Designing a minibinder against a Populus DUF4371 domain-containing protein

The binder covers a mostly helical surface of this Populus protein. At one end lies a patch of charged and polar side chains, and from there a long helix near the C-terminus presents a strip of aromatic and aliphatic ones.

Target sequence: MEDQMFQILRLSYDCLDDSGQQCFVYCALFDERHKIVKGVLIESFIKEGIIKEMSRQATLDNGHSILDRLENVCLLERIDGGSVVKMHDLLRDMVIQILDEYSLVTSIFINTIMHNFLNRLS

The starting design is a minibinder of 66 residues: NPLNTEGLSPKERREDEMLRMMAKETTKTISGMSRKDKIMFIEIAFEEEPRLQNYLLPLYVRLKNQ

Its first helix spans the charged patch and the start of the strip, and its second helix covers the rest. Each candidate is made from the reference, meaning the leading design at that point, and compared with it. All structures and effects described here are predictions from a structural model, plausible but never checked by experiment.

1. What does R20Q do, given that the binder's R20, in the first helix, has no lasting contact with the target? The replacement is predicted to be neutral, and the starting design remains the reference. Q20 makes no lasting contact either, and the binder's E48 loses touch with the target's I113. In this setting, the charge at position 20 seems to matter little.

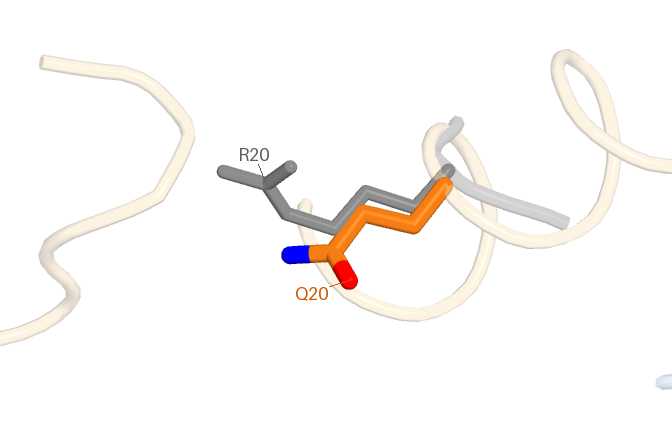
R20Q, with the old side chain in gray and the new one in orange; target residues, blue in the close-ups, are too distant to appear here. Only one of the repeated predictions is pictured each time, with dashes for its possible hydrogen bonds; the text follows the consensus of the predictions, so the two can differ.

2. How does I44D fare in the second helix, where the binder's I44 nestles among the target's I113, N116, F117 and R120? This candidate is predicted to bind more weakly and is dropped. The model cannot place it reliably, so its contacts are unknown. Aspartate might in principle pair with R120, but putting a charge against I113 and F117 probably costs more.

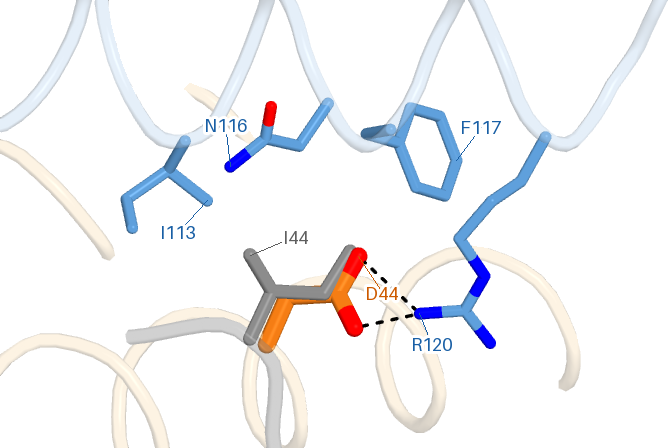
I44D with the target's I113, N116, F117 and R120.

3. What happens with P10N, which replaces a first-helix proline resting against the target's L11? Predicted binding is about the same, so proline stays. N10 touches the target's D14 instead, and one peripheral contact may simply make up for the other.

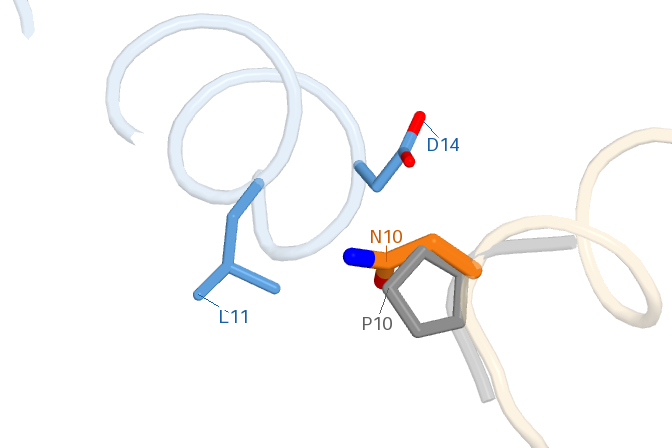
P10N with the target's L11 and D14.

4. What is the effect of T5N, in the opening loop where the binder's T5 leans on the target's D17? It is predicted to be neutral and is not kept. N5 has no persistent partner, and the binder's E48 again parts from the target's I113, suggesting that neither contact contributes much.

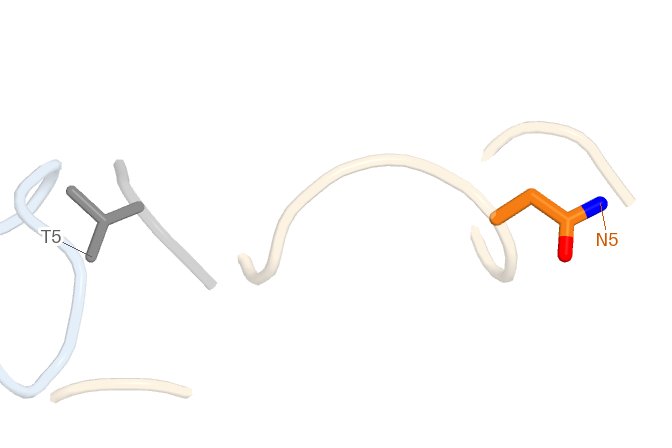
T5N, with no target residue near enough to be drawn.

5. And I44Q, which puts an uncharged polar side chain where the binder's isoleucine meets the target's I113, N116, F117 and R120? The prediction is deleterious, and I44 is retained. Once more the model finds no dependable placement. Since both glutamine and aspartate do worse, the likely problem is the loss of a nonpolar side chain, beyond any effect of charge.

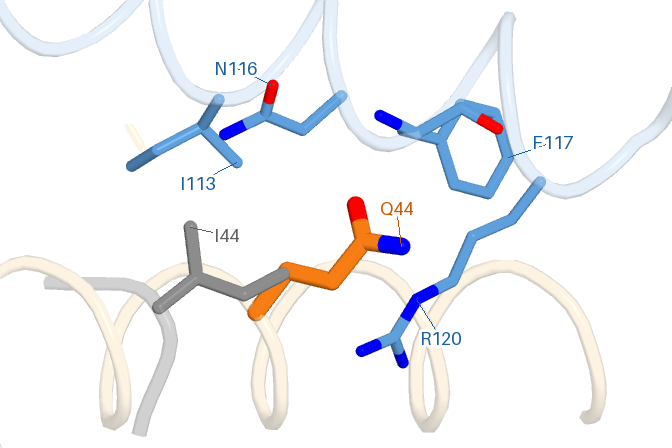
I44Q with the target's I113, N116, F117 and R120.

6. What follows from E17K, where the binder's first-helix E17 hydrogen-bonds to the target's Y102 and sits near its similarly charged D18? The candidate is predicted to bind more tightly and becomes the reference. K17 forms a salt bridge with D18 and lies against Y102. The binder's R13 also gains a hydrogen bond to the target's C15 backbone, while the E48 contact with I113 lapses. Turning repulsion into attraction probably outweighs the lost bond to Y102.

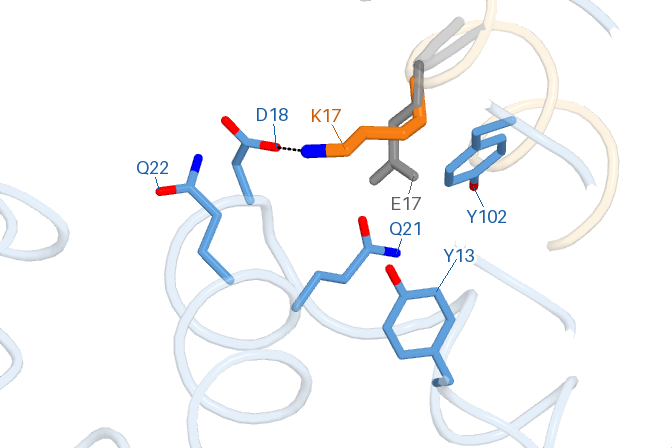
E17K with the target's Y13, D18, Q21, Q22 and Y102.

7. What about M18W at the next position, where the binder's methionine touches the target's Y102 and V105? Weaker binding is predicted, so the reference stands. W18 keeps the contact with Y102 but loses V105, and the binder's R13 gives up its bond to the C15 backbone. The large, rigid indole may be unable to settle where the flexible methionine fits.

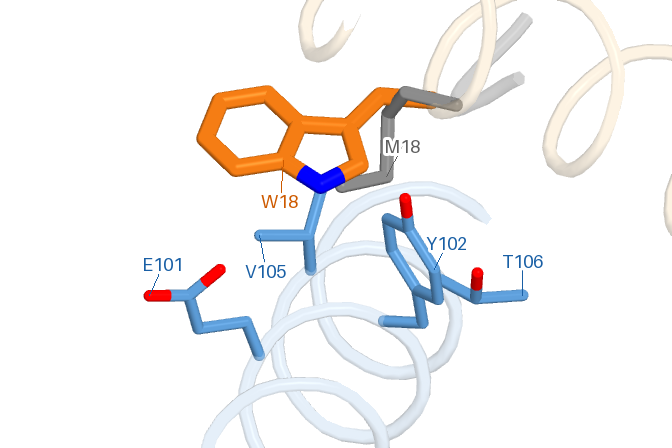
M18W with the target's E101, Y102, V105 and T106.

8. How does M18H compare, with a smaller, polar ring in place of the methionine beside the target's Y102 and V105? It is predicted to be beneficial, and the reference now carries E17K+M18H. H18 keeps both neighbors and also reaches the target's E101, forming a hydrogen bond. Elsewhere, the binder's M22, A45 and E48 pick up contacts with the target's V105, F109 and I113, respectively. The R13 bond to C15 is lost here too, so that loss alone is unlikely to explain the tryptophan result. Histidine seems to suit a spot that is partly acidic and partly nonpolar.

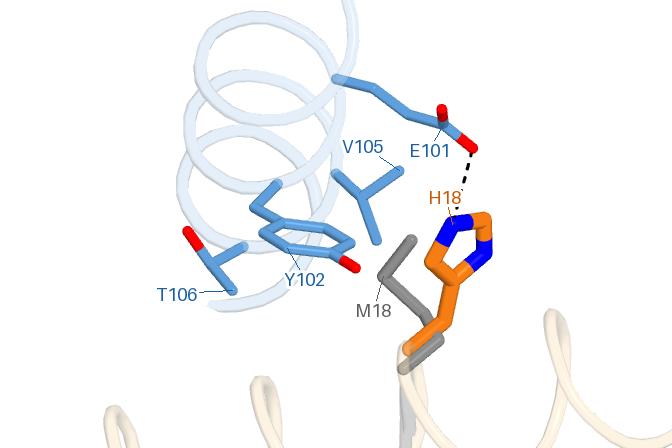
M18H with the target's E101, Y102, V105 and T106.

9. What does K17R bring, when the binder's lysine pairs with the target's D18, touches Y102 and, in this model, hydrogen-bonds to Q21? This candidate is predicted to bind much more weakly, and lysine stays. R17 retains the bond to Q21 but leaves D18 and Y102 for a salt bridge with the target's D14. The binder's H18 loses E101, and its R14 loses the target's R10. Positive charge is apparently not enough: arginine's longer reach and broad tip may steer it to another partner and unsettle its neighbors.

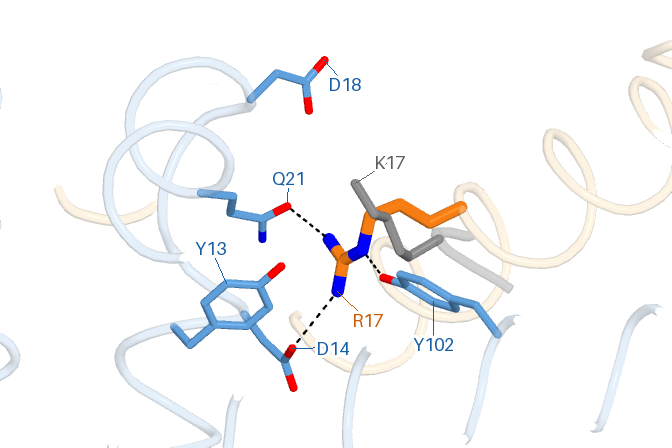
K17R with the target's Y13, D14, D18, Q21 and Y102.

10. What comes of H18F, which replaces the binder histidine that hydrogen-bonds to the target's E101 and rests on Y102 and V105? It is predicted to be strongly deleterious and is discarded. F18 still touches Y102 and V105 but cannot donate a side-chain hydrogen bond to E101. The binder's R14, M22 and A45 also lose contacts with the target's R10, V105 and F109, respectively. Taken with tryptophan, this suggests that an aromatic ring helps here only if it is compact and can bond to E101.

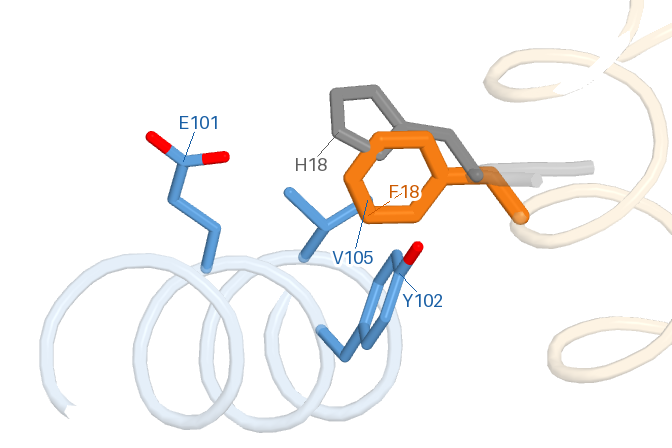
H18F with the target's E101, Y102 and V105.

11. What does R20Q do in the present reference, where the binder's R20 forms a salt bridge with the target's D18? This time the candidate is predicted to bind much more tightly, making E17K+M18H+R20Q the reference. Q20 only grazes D18, and losing a salt bridge does not by itself explain the gain. One possibility is that the binder's R20 and K17, a helical turn apart, repel each other and compete for D18. That would fit the neutral result seen when position 17 was still glutamate.

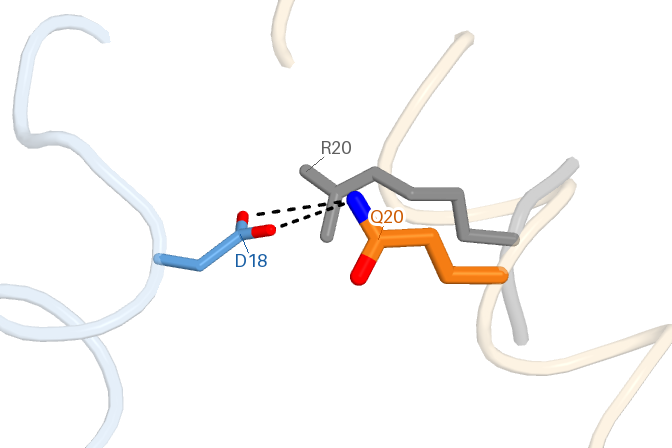
R20Q with the target's D18.

12. How does L3F play out in the opening loop, where the binder's L3 has no stable target contact in this reference? No real change in binding is predicted, and leucine is kept. F3 finds no stable partner either, so its extra nonpolar surface probably goes unused.

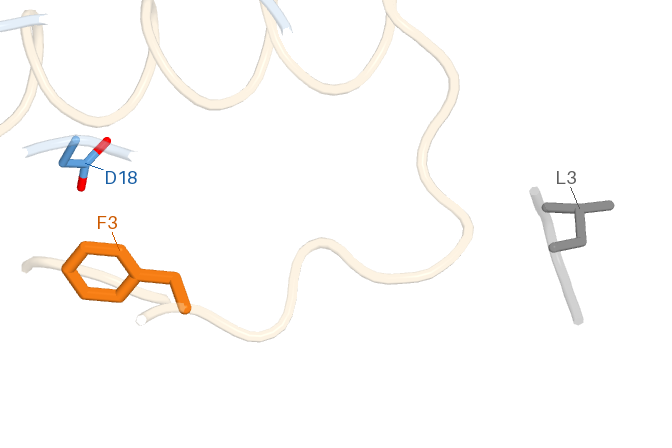
L3F with the target's D18.

13. What of K17M, which puts an uncharged chain of similar shape where the binder's lysine pairs with the target's D18 and lies along Y102? Far weaker binding is predicted, and the reference is unchanged. M17 still meets Y102, but the salt bridge is gone. So are the binder's H18 hydrogen bond to E101 and its R14 and M22 contacts with the target's R10 and V105. Along with glutamate and arginine, this points to a need for a positive charge placed right at D18.

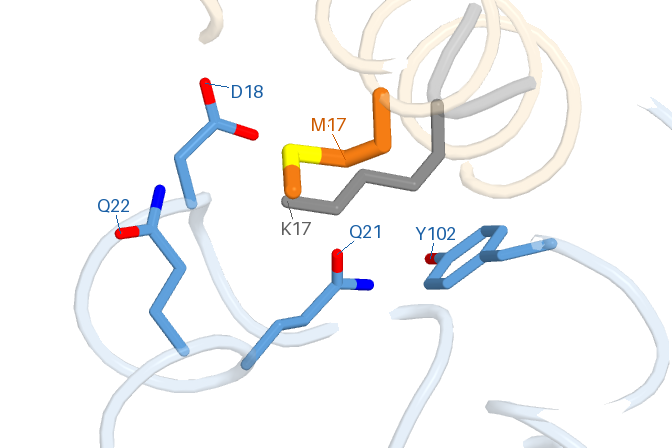
K17M with the target's D18, Q21, Q22 and Y102.

14. What results from E25D, which shortens the first-helix glutamate lying against the target's T106 and I110? The predicted effect is neutral, and the replacement is not adopted. D25 keeps both contacts and adds a hydrogen bond to T106. That bond may do little more than substitute for one with water.

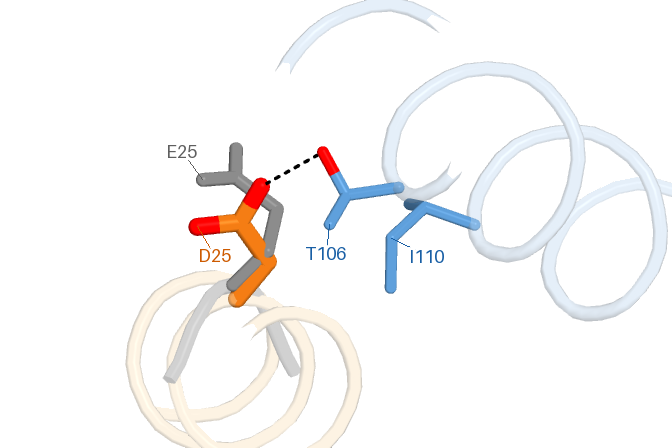
E25D with the target's T106 and I110.

15. And E25S, which trades the same glutamate beside the target's T106 and I110 for a small, uncharged residue? The candidate is predicted to bind about as tightly as the reference, so E25 remains. S25 still touches both residues, implying that neither length nor negative charge is essential here.

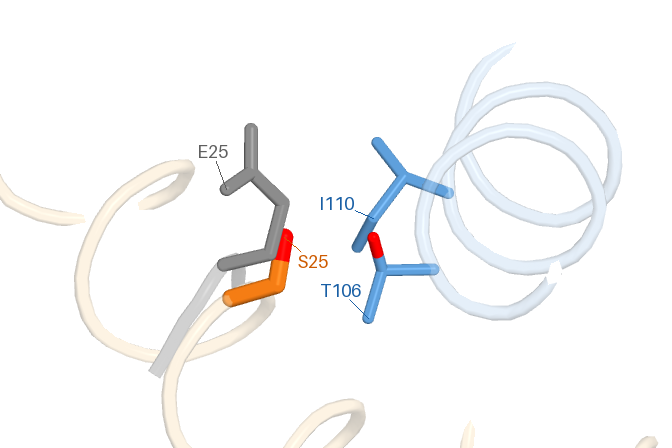
E25S with the target's T106 and I110.

16. What does F41M do in the second helix, where the binder's phenylalanine sits against the target's I113, M114 and F117? It is predicted to be neutral and is not carried forward. M41 keeps the same neighbors. The binder's T29 gains contact with the target's I110, while its M33 and M40 lose F117 and L121, respectively. A sizable nonpolar side chain seems sufficient, with or without a ring.

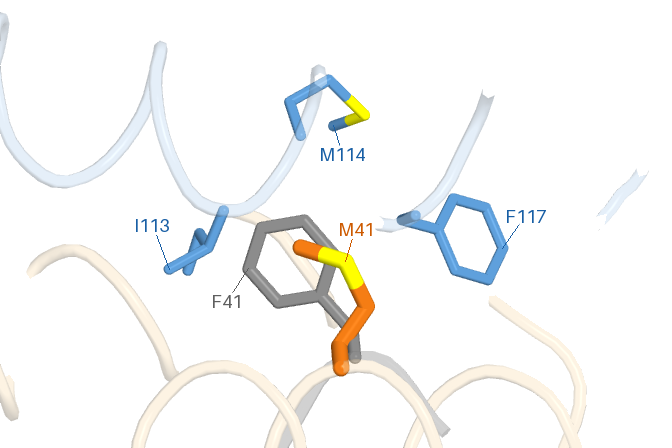
F41M with the target's I113, M114 and F117.

The best design overall is E17K+M18H+R20Q, which has a confidently modelled interface and is predicted to bind much more tightly than the starting design.

Final sequence: NPLNTEGLSPKERREDKHLQMMAKETTKTISGMSRKDKIMFIEIAFEEEPRLQNYLLPLYVRLKNQ

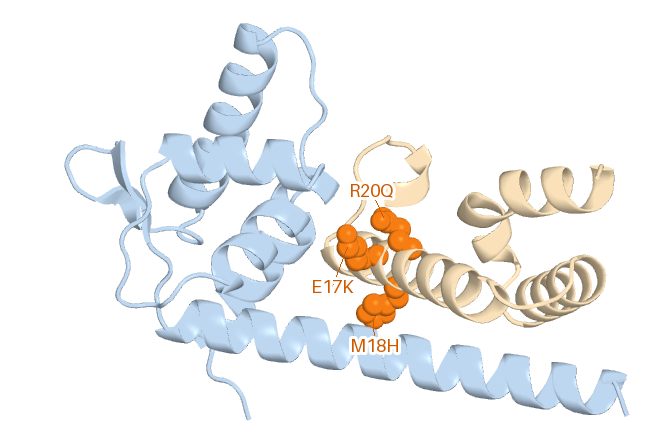
The final complex, with the target in pale blue, the binder in pale orange and the side chains that differ from the start as orange spheres.

What does this target want from a binder? At its polar end, the predictions favor lysine at binder position 17, paired with the target's D18, and histidine at 18, bonded to E101 and resting on Y102 and V105. With those in place, they favor glutamine over arginine at 20. They disfavor glutamate, arginine or methionine at 17, and tryptophan or phenylalanine at 18.

Along the target's nonpolar strip, the predictions favor keeping isoleucine at binder position 44, against I113 and F117, and avoiding aspartate or glutamine there. Either phenylalanine or methionine serves at 41. The binder's M22, M40, A45 and L52 also cover the strip, and its R14, E47 and E48 make polar links to the target's D14, R120 and N116, respectively, though none of these is tested by replacement. Binder positions 3, 5, 10 and 25 tolerate the replacements tried, with no predicted gain.